Mutational analysis of a nanobody designed against dynein light chain

The starting design is a nanobody modelled against dynein light chain from a leotiomyceta fungus. Its CDR2 loop lies across the target's strands and an adjoining loop, while CDR3 and nearby framework residues meet a helix. All structures and binding effects described here are computed, not measured.

Target sequence: MASEKSDTHKQEAQIKSADMSEEMQQEAIEVATMAMEQFTIEKDIAQYIKKEFDSRKGATWHCIVGRNFGSFVTHETKHFIYFYLGHCAILLFKTQ

Starting nanobody sequence: EVQLVESGGGLVQAGGSLRLSCVASGITISDHLTAWYRQPPGNERDWVATIFGELILYADSVKGRFTVSRDNAKNTLYLQMNSLEPEDTATYYCWDEQSDIWGQGTLVTVSS

Predicted complex (target, then binder):
Amino acid sequence: MASEKSDTHKQEAQIKSADMSEEMQQEAIEVATMAMEQFTIEKDIAQYIKKEFDSRKGATWHCIVGRNFGSFVTHETKHFIYFYLGHCAILLFKTQ
Amino acid sequence: EVQLVESGGGLVQAGGSLRLSCVASGITISDHLTAWYRQPPGNERDWVATIFGELILYADSVKGRFTVSRDNAKNTLYLQMNSLEPEDTATYYCWDEQSDIWGQGTLVTVSS
Repeated sequence: MASEKSDTHKQEAQIKSADMSEEMQQEAIEVATMAMEQFTIEKDIAQYIKKEFDSRKGATWHCIVGRNFGSFVTHETKHFIYFYLGHCAILLFKTQ
Repeated sequence: EVQLVESGGGLVQAGGSLRLSCVASGITISDHLTAWYRQPPGNERDWVATIFGELILYADSVKGRFTVSRDNAKNTLYLQMNSLEPEDTATYYCWDEQSDIWGQGTLVTVSS
């Protein structure tokens, strides 16, 4: 019996949309990975990512984590990334 | 002190509608990212919807049935819930991102 085990903690990131440098996109994925290693509740994951970006990049960042998002209006978001990591949909963006 | 107070929950038959309210104090709700979450019996809190300025996002499970809105003059967040299903049964919470404060919750029970 072949049992396919990909038991690494590495999760595939699928970037859906972004308005930030590729370097910052990778940093968002890394921070989100760290958050998901520590927390399972969507709000806790979101708050970790937000607080980490506030600390590293200056205020003010916002993060939303869910399983799937519908369409959204992005004209109020600045410097944003929308991506999937594992089963989480993540929107991270900066405002003034 | 930041406070969020939900109301409007109750017992409703499947297919029915309810409107939840969340009155905020200590923050100006129009300046904040705020959200509705729900906790089904015996489960964790799940994200339902977020509003921040004109940005509005919904969980797929509620999209097309629920509408979030706010009244800035009353500093109140609303969740209009239509076409309710038994799986919508949960305690509904509003949440403010900046303060990380929850309301006390309001129970919605949807019977078949």

Numbering is sequential along each chain and follows no antibody scheme. CDR2 covers a largely hydrophobic patch formed by target Ile64, Phe69, Phe72, Val73 and Phe93, and CDR3 reaches target Lys43, Gln47, Lys50 and His62. Each variant is made from, and compared with, the best design so far, called the incumbent. Mutated residues always belong to the nanobody, and the partners named for them belong to the target.

The first variant changes three CDR2 residues: phenylalanine 52 to leucine, leucine 55 to phenylalanine and alanine 59 to tyrosine. Phe52 touches His62, Phe93 and Thr95, Leu55 touches Val73 and Phe93, and Ala59 grazes Asn68. The set is a large predicted gain for binding and becomes the incumbent. Leu52 gives up Thr95, Phe55 meets Ile64, Leu91 and Phe93, and Tyr59 rests against Arg67 and Asn68. Fuller coverage of the patch and loop probably helps, although no mutation can be credited individually.

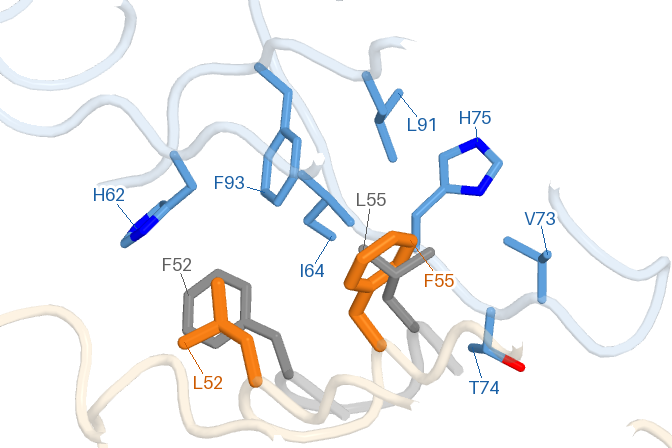
Leucine 55 to phenylalanine and phenylalanine 52 to leucine near target His62, Ile64, Leu91 and Phe93, with old side chains gray, new ones orange and target residues blue. Here and below, any dashes link polar atoms that lie close in one sampled model; the description keeps to bonds found in a majority of the models.

In CDR1, leucine 33 to lysine replaces a residue lying against His62 and Ile64. Introduced into the binder, it gives a much lower predicted affinity. No reliable complex emerges, plausibly because a charge is poorly accommodated beside the nonpolar Ile64.

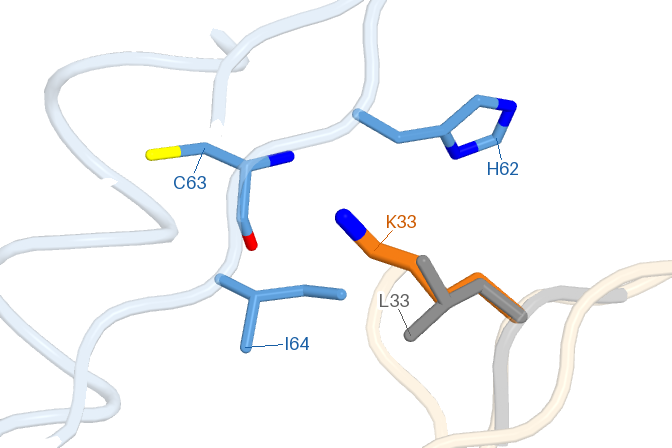
Leucine 33 to lysine, overlaid on the incumbent's pose, with target His62 and Ile64.

The next variant combines leucine 33 to phenylalanine, phenylalanine 55 to glutamate and tyrosine 59 to alanine, altering contacts with His62, the hydrophobic patch and the Arg67–Asn68 loop, respectively. Modelled target engagement is sharply reduced, and the pose is uncertain. A carboxylate facing Leu91 and Phe93 is one likely cost, but either other mutation may contribute.

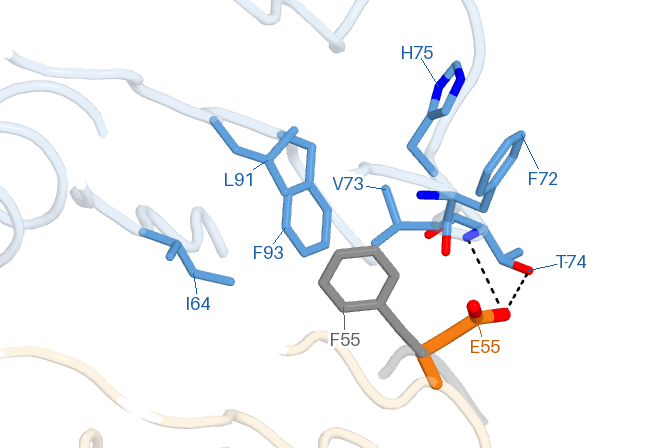
Phenylalanine 55 to glutamate with target Phe72, Val73, Leu91 and Phe93.

Aspartate 31 to asparagine, in CDR1, is paired with glutamate 54 to lysine, in CDR2. Asp31 has no stable partner, and Glu54 only brushes Glu76. The prediction is for improved binding, and both mutations are carried forward. Neither new residue makes a persistent contact, so relief of repulsion near target Glu76 is only a possible explanation.

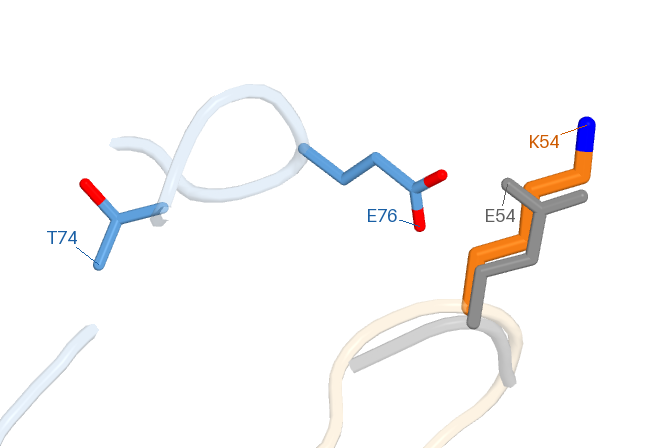
Glutamate 54 to lysine with target Thr74 and Glu76.

Isoleucine 56 to arginine alters a CDR2 residue in marginal contact with Phe72. It is a predicted gain for binding and joins the incumbent. Arg56 is equally peripheral, and neighbouring Phe55 loses Ile64, so the contacts do not explain the gain. A charged side chain may simply suit this position better.

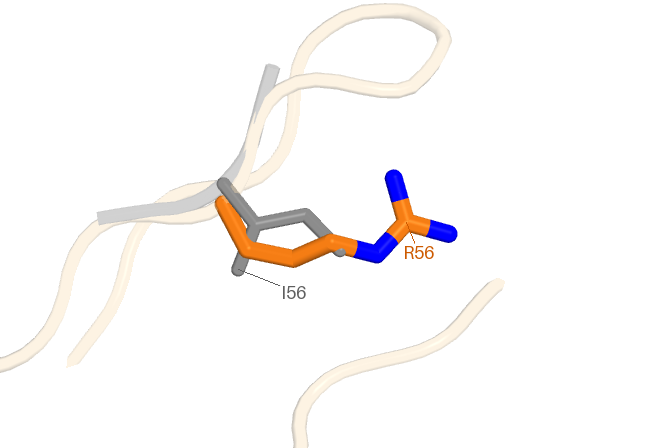
Isoleucine 56 to arginine, with no target residue near enough to be drawn.

Phenylalanine 55 to leucine and leucine 57 to valine are tested with glutamate 97 to methionine in CDR3. Phe55 now contacts Phe72, Val73, Leu91 and Phe93, and Leu57 contacts Ile64, Phe69 and Phe72. Glu97 lies against Lys50 and hydrogen-bonds to His62. Together the mutations give a greatly compromised computed affinity. Val57 keeps the same partners, but Leu55 retains only Phe93 and Met97 loses His62. Thinner packing and the missing hydrogen bond could both matter.

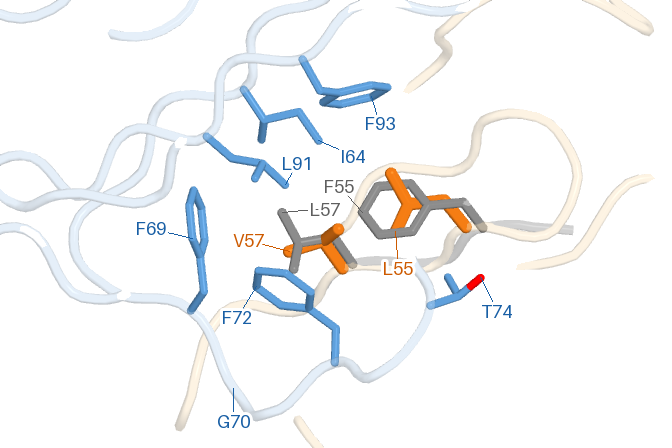
Phenylalanine 55 to leucine and leucine 57 to valine with target Ile64, Phe69, Phe72 and Phe93.

Glutamate 97 to tryptophan changes only the residue bridging Lys50 and His62, which also has a backbone hydrogen bond with Gln47. Predicted engagement falls steeply, and the nanobody cannot be placed reliably. The bulky indole probably fits this polar site poorly, and it cannot offset the charge of target Lys50.

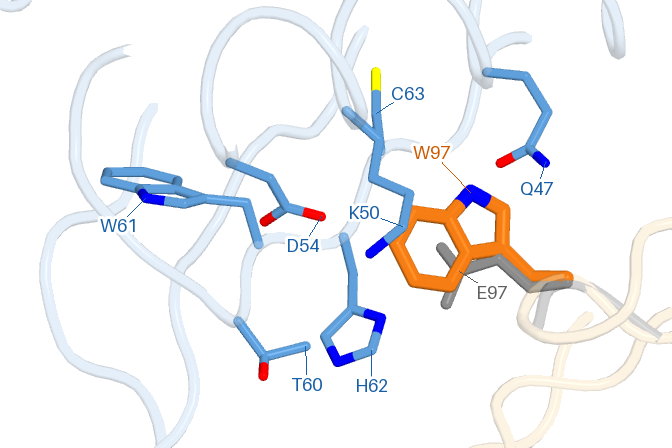
Glutamate 97 to tryptophan, overlaid on the incumbent's pose, with target Gln47, Lys50 and His62.

Another variant carries phenylalanine 55 to methionine, tyrosine 58 to serine and tryptophan 95 to aspartate. Phe55 covers the patch, Tyr58 forms a main-chain hydrogen bond with Gly70, and Trp95 in CDR3 leans on Lys43 and Gln47. Binding is predicted to weaken. Asp95 forms a salt bridge with Lys43, but Met55 keeps only Phe93 and Ser58 loses the Gly70 bond. New polar contacts at the helix apparently fail to repay the losses.

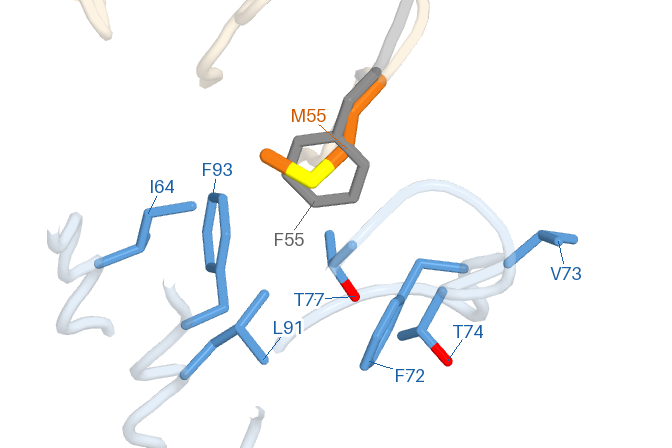
Phenylalanine 55 to methionine with target Phe72, Val73, Leu91 and Phe93.

Leucine 57 to methionine and tyrosine 59 to glutamine alter the residues against Ile64, Phe69 and Phe72 and against Arg67 and Asn68, respectively. The pair is a large predicted loss for binding. Met57 trades Ile64 for Leu91, which nanobody Phe55 relinquishes, and Gln59 merely skims Asn68. Rearranged packing and a less covered loop may share the cost.

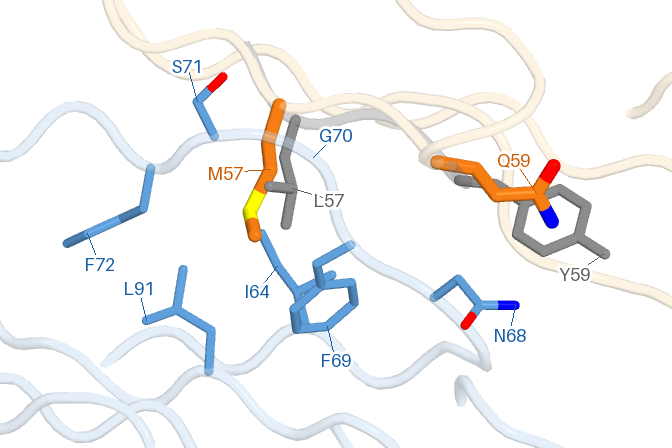
Leucine 57 to methionine and tyrosine 59 to glutamine with target Ile64, Asn68, Phe69 and Phe72.

Threonine 50 to leucine and leucine 57 to phenylalanine enlarge two CDR2 residues touching Ile64, while aspartate 100 to glycine removes a CDR3 salt bridge with Lys43. The combination gives a far lower expected affinity and no dependable pose. Crowding around target Ile64 and loss of the ion pair are both plausible causes.

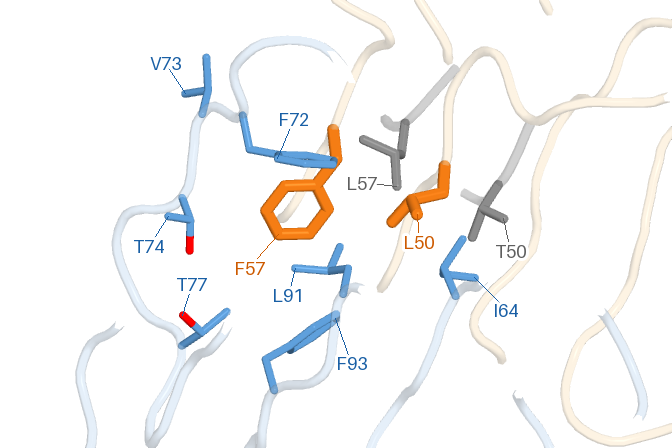
Leucine 57 to phenylalanine and threonine 50 to leucine with target Ile64, Phe72 and Leu91.

Leucine 57 to phenylalanine is next paired with tyrosine 59 to glutamate, again at the patch and the Arg67–Asn68 loop. Modelled engagement is strongly reduced. Phe57 leaves Phe69 and Phe72 for Leu91 and Phe93, and nanobody Phe55 loses Phe72 and Leu91, suggesting that the rings compete for space. Glu59 forms no salt bridge with nearby Arg67.

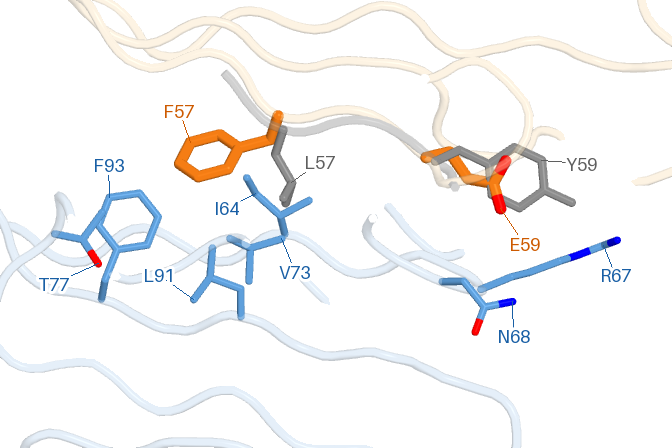
Leucine 57 to phenylalanine and tyrosine 59 to glutamate with target Ile64, Arg67, Asn68 and Leu91.

Leucine 52 to phenylalanine restores the original residue beside His62 and Phe93, accompanied by leucine 57 to alanine on the patch and tyrosine 59 to valine at the loop. The prediction is for weaker binding. Phe52 regains Thr95, but Ala57 reaches only Phe72 and Val59 scarcely meets the loop. The smaller side chains probably leave too much surface uncovered.

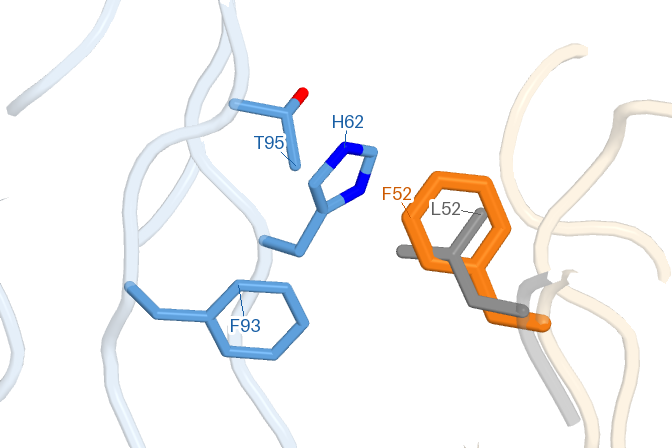
Leucine 52 to phenylalanine with target His62, Phe93 and Thr95.

Leucine 57 to valine and glutamate 97 to methionine return, this time with Phe55 intact, altering contacts with the patch and with Lys50 and His62. They are a large predicted loss for binding, with no trustworthy pose. Keeping Phe55 therefore does not rescue the pair, although their separate effects remain unresolved.

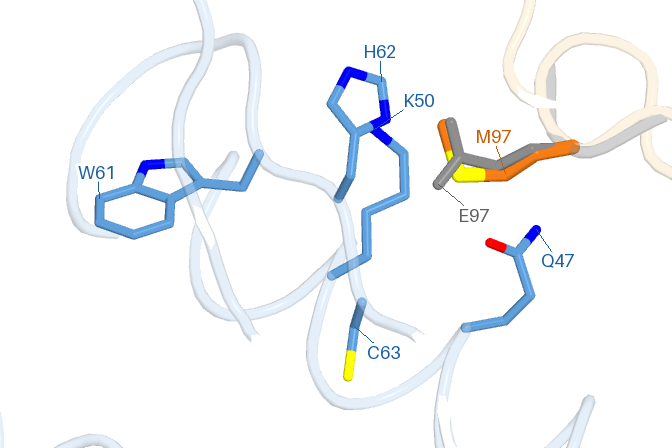
Glutamate 97 to methionine, overlaid on the incumbent's pose, with target Gln47, Lys50 and His62.

Threonine 50 to tyrosine, beside Ile64, is combined with phenylalanine 55 to isoleucine over the patch. The resulting computed affinity is severely compromised. Tyr50 still touches Ile64, but nanobody Leu57 no longer does, and Ile55 keeps only Phe93. Framework Tyr37 and Trp47 also lose contacts with the target helix, as though the added bulk displaces the nanobody.

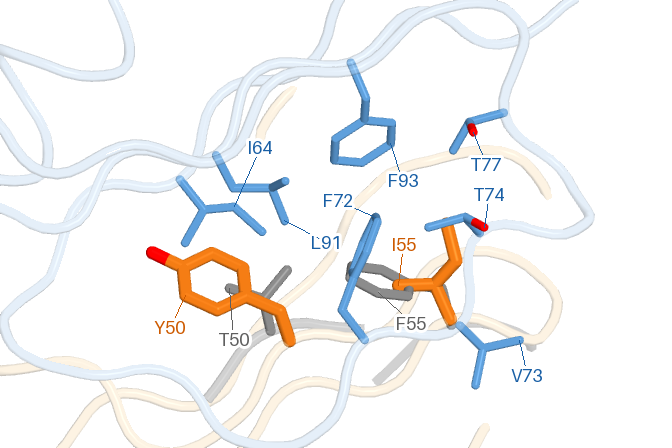
Phenylalanine 55 to isoleucine and threonine 50 to tyrosine with target Ile64, Phe72, Leu91 and Phe93.

Leucine 52 to isoleucine, against His62 and Phe93, accompanies leucine 57 to phenylalanine, against Ile64, Phe69 and Phe72. Predicted engagement is reduced. Both positions keep their partners and Phe57 adds Leu91, but nanobody Phe55 again loses Phe72 and Leu91. The larger residue at 57 seems to gain contact at its neighbour's expense.

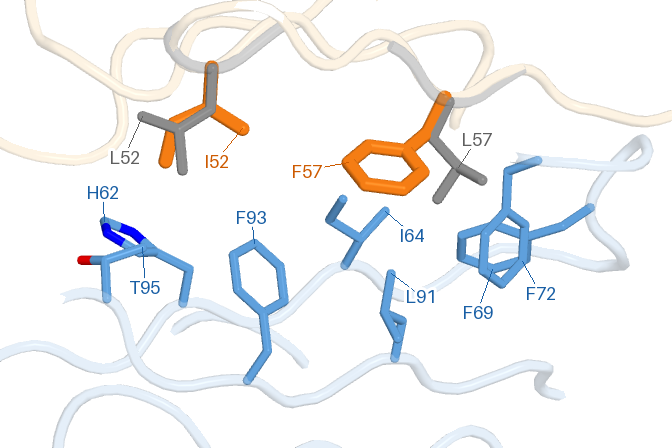
Leucine 57 to phenylalanine and leucine 52 to isoleucine with target His62, Ile64, Phe72 and Leu91.

Arginine 56 to lysine, tyrosine 59 to methionine and glutamate 97 to tryptophan alter residues near Phe72, against Arg67 and Asn68, and between Lys50 and His62, respectively. Binding is predicted to be much weaker, and the complex is not reliably defined. Trp97 alone has a similar effect, so little can be inferred about the other mutations.

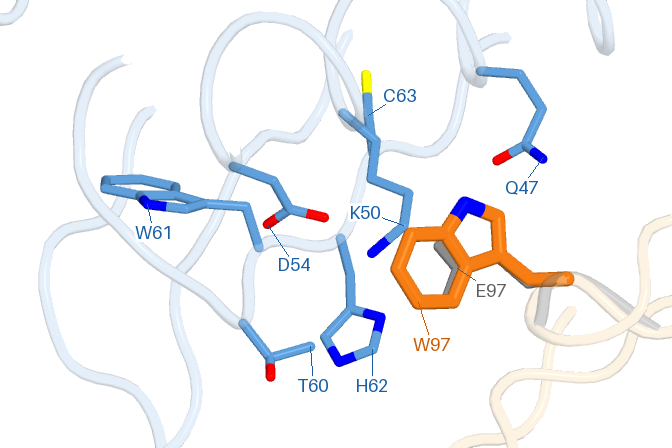
Glutamate 97 to tryptophan, overlaid on the incumbent's pose, with target Gln47, Lys50 and His62.

The best design overall is the fifth variant, carrying Asn31, Leu52, Lys54, Phe55, Arg56 and Tyr59. Its interface is modelled with confidence, and it is predicted to bind far better than the starting design.

Final nanobody sequence: EVQLVESGGGLVQAGGSLRLSCVASGITISNHLTAWYRQPPGNERDWVATILGKFRLYYDSVKGRFTVSRDNAKNTLYLQMNSLEPEDTATYYCWDEQSDIWGQGTLVTVSS

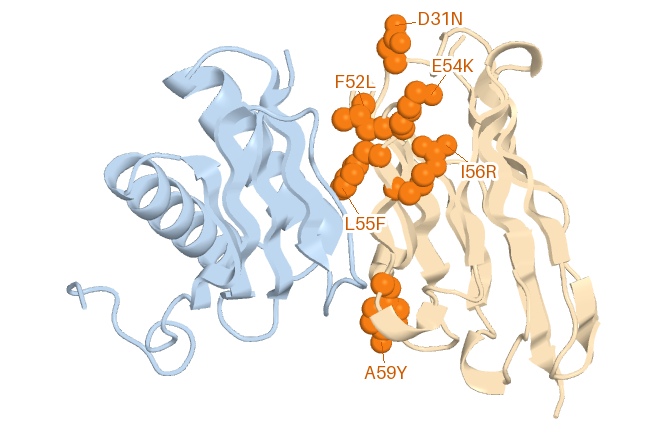
The final complex, with the target pale blue, the nanobody pale orange and side chains that differ from the start as orange spheres.

Against this target, the predictions favor a closely fitted hydrophobic CDR2: phenylalanine at 55 over target Phe72, Val73, Leu91 and Phe93, leucine at 57 against Ile64, Phe69 and Phe72, and leucine at 52 beside His62. Tyrosine at 59 covers the Arg67–Asn68 loop, and small Thr50 adjoins Ile64. At the helix, they favor keeping nanobody Trp95 and the acidic Glu97 and Asp100, which face target Lys50 and Lys43. Most of these preferences rest on combined mutations. Single mutations support Leu33, Glu97 and a peripheral arginine at 56. The predictions argue against lysine at 33 and tryptophan at 97 and, less directly, against acidic residues at 54 or 55, added bulk at 50 or 57, and smaller side chains at 55, 57 or 59.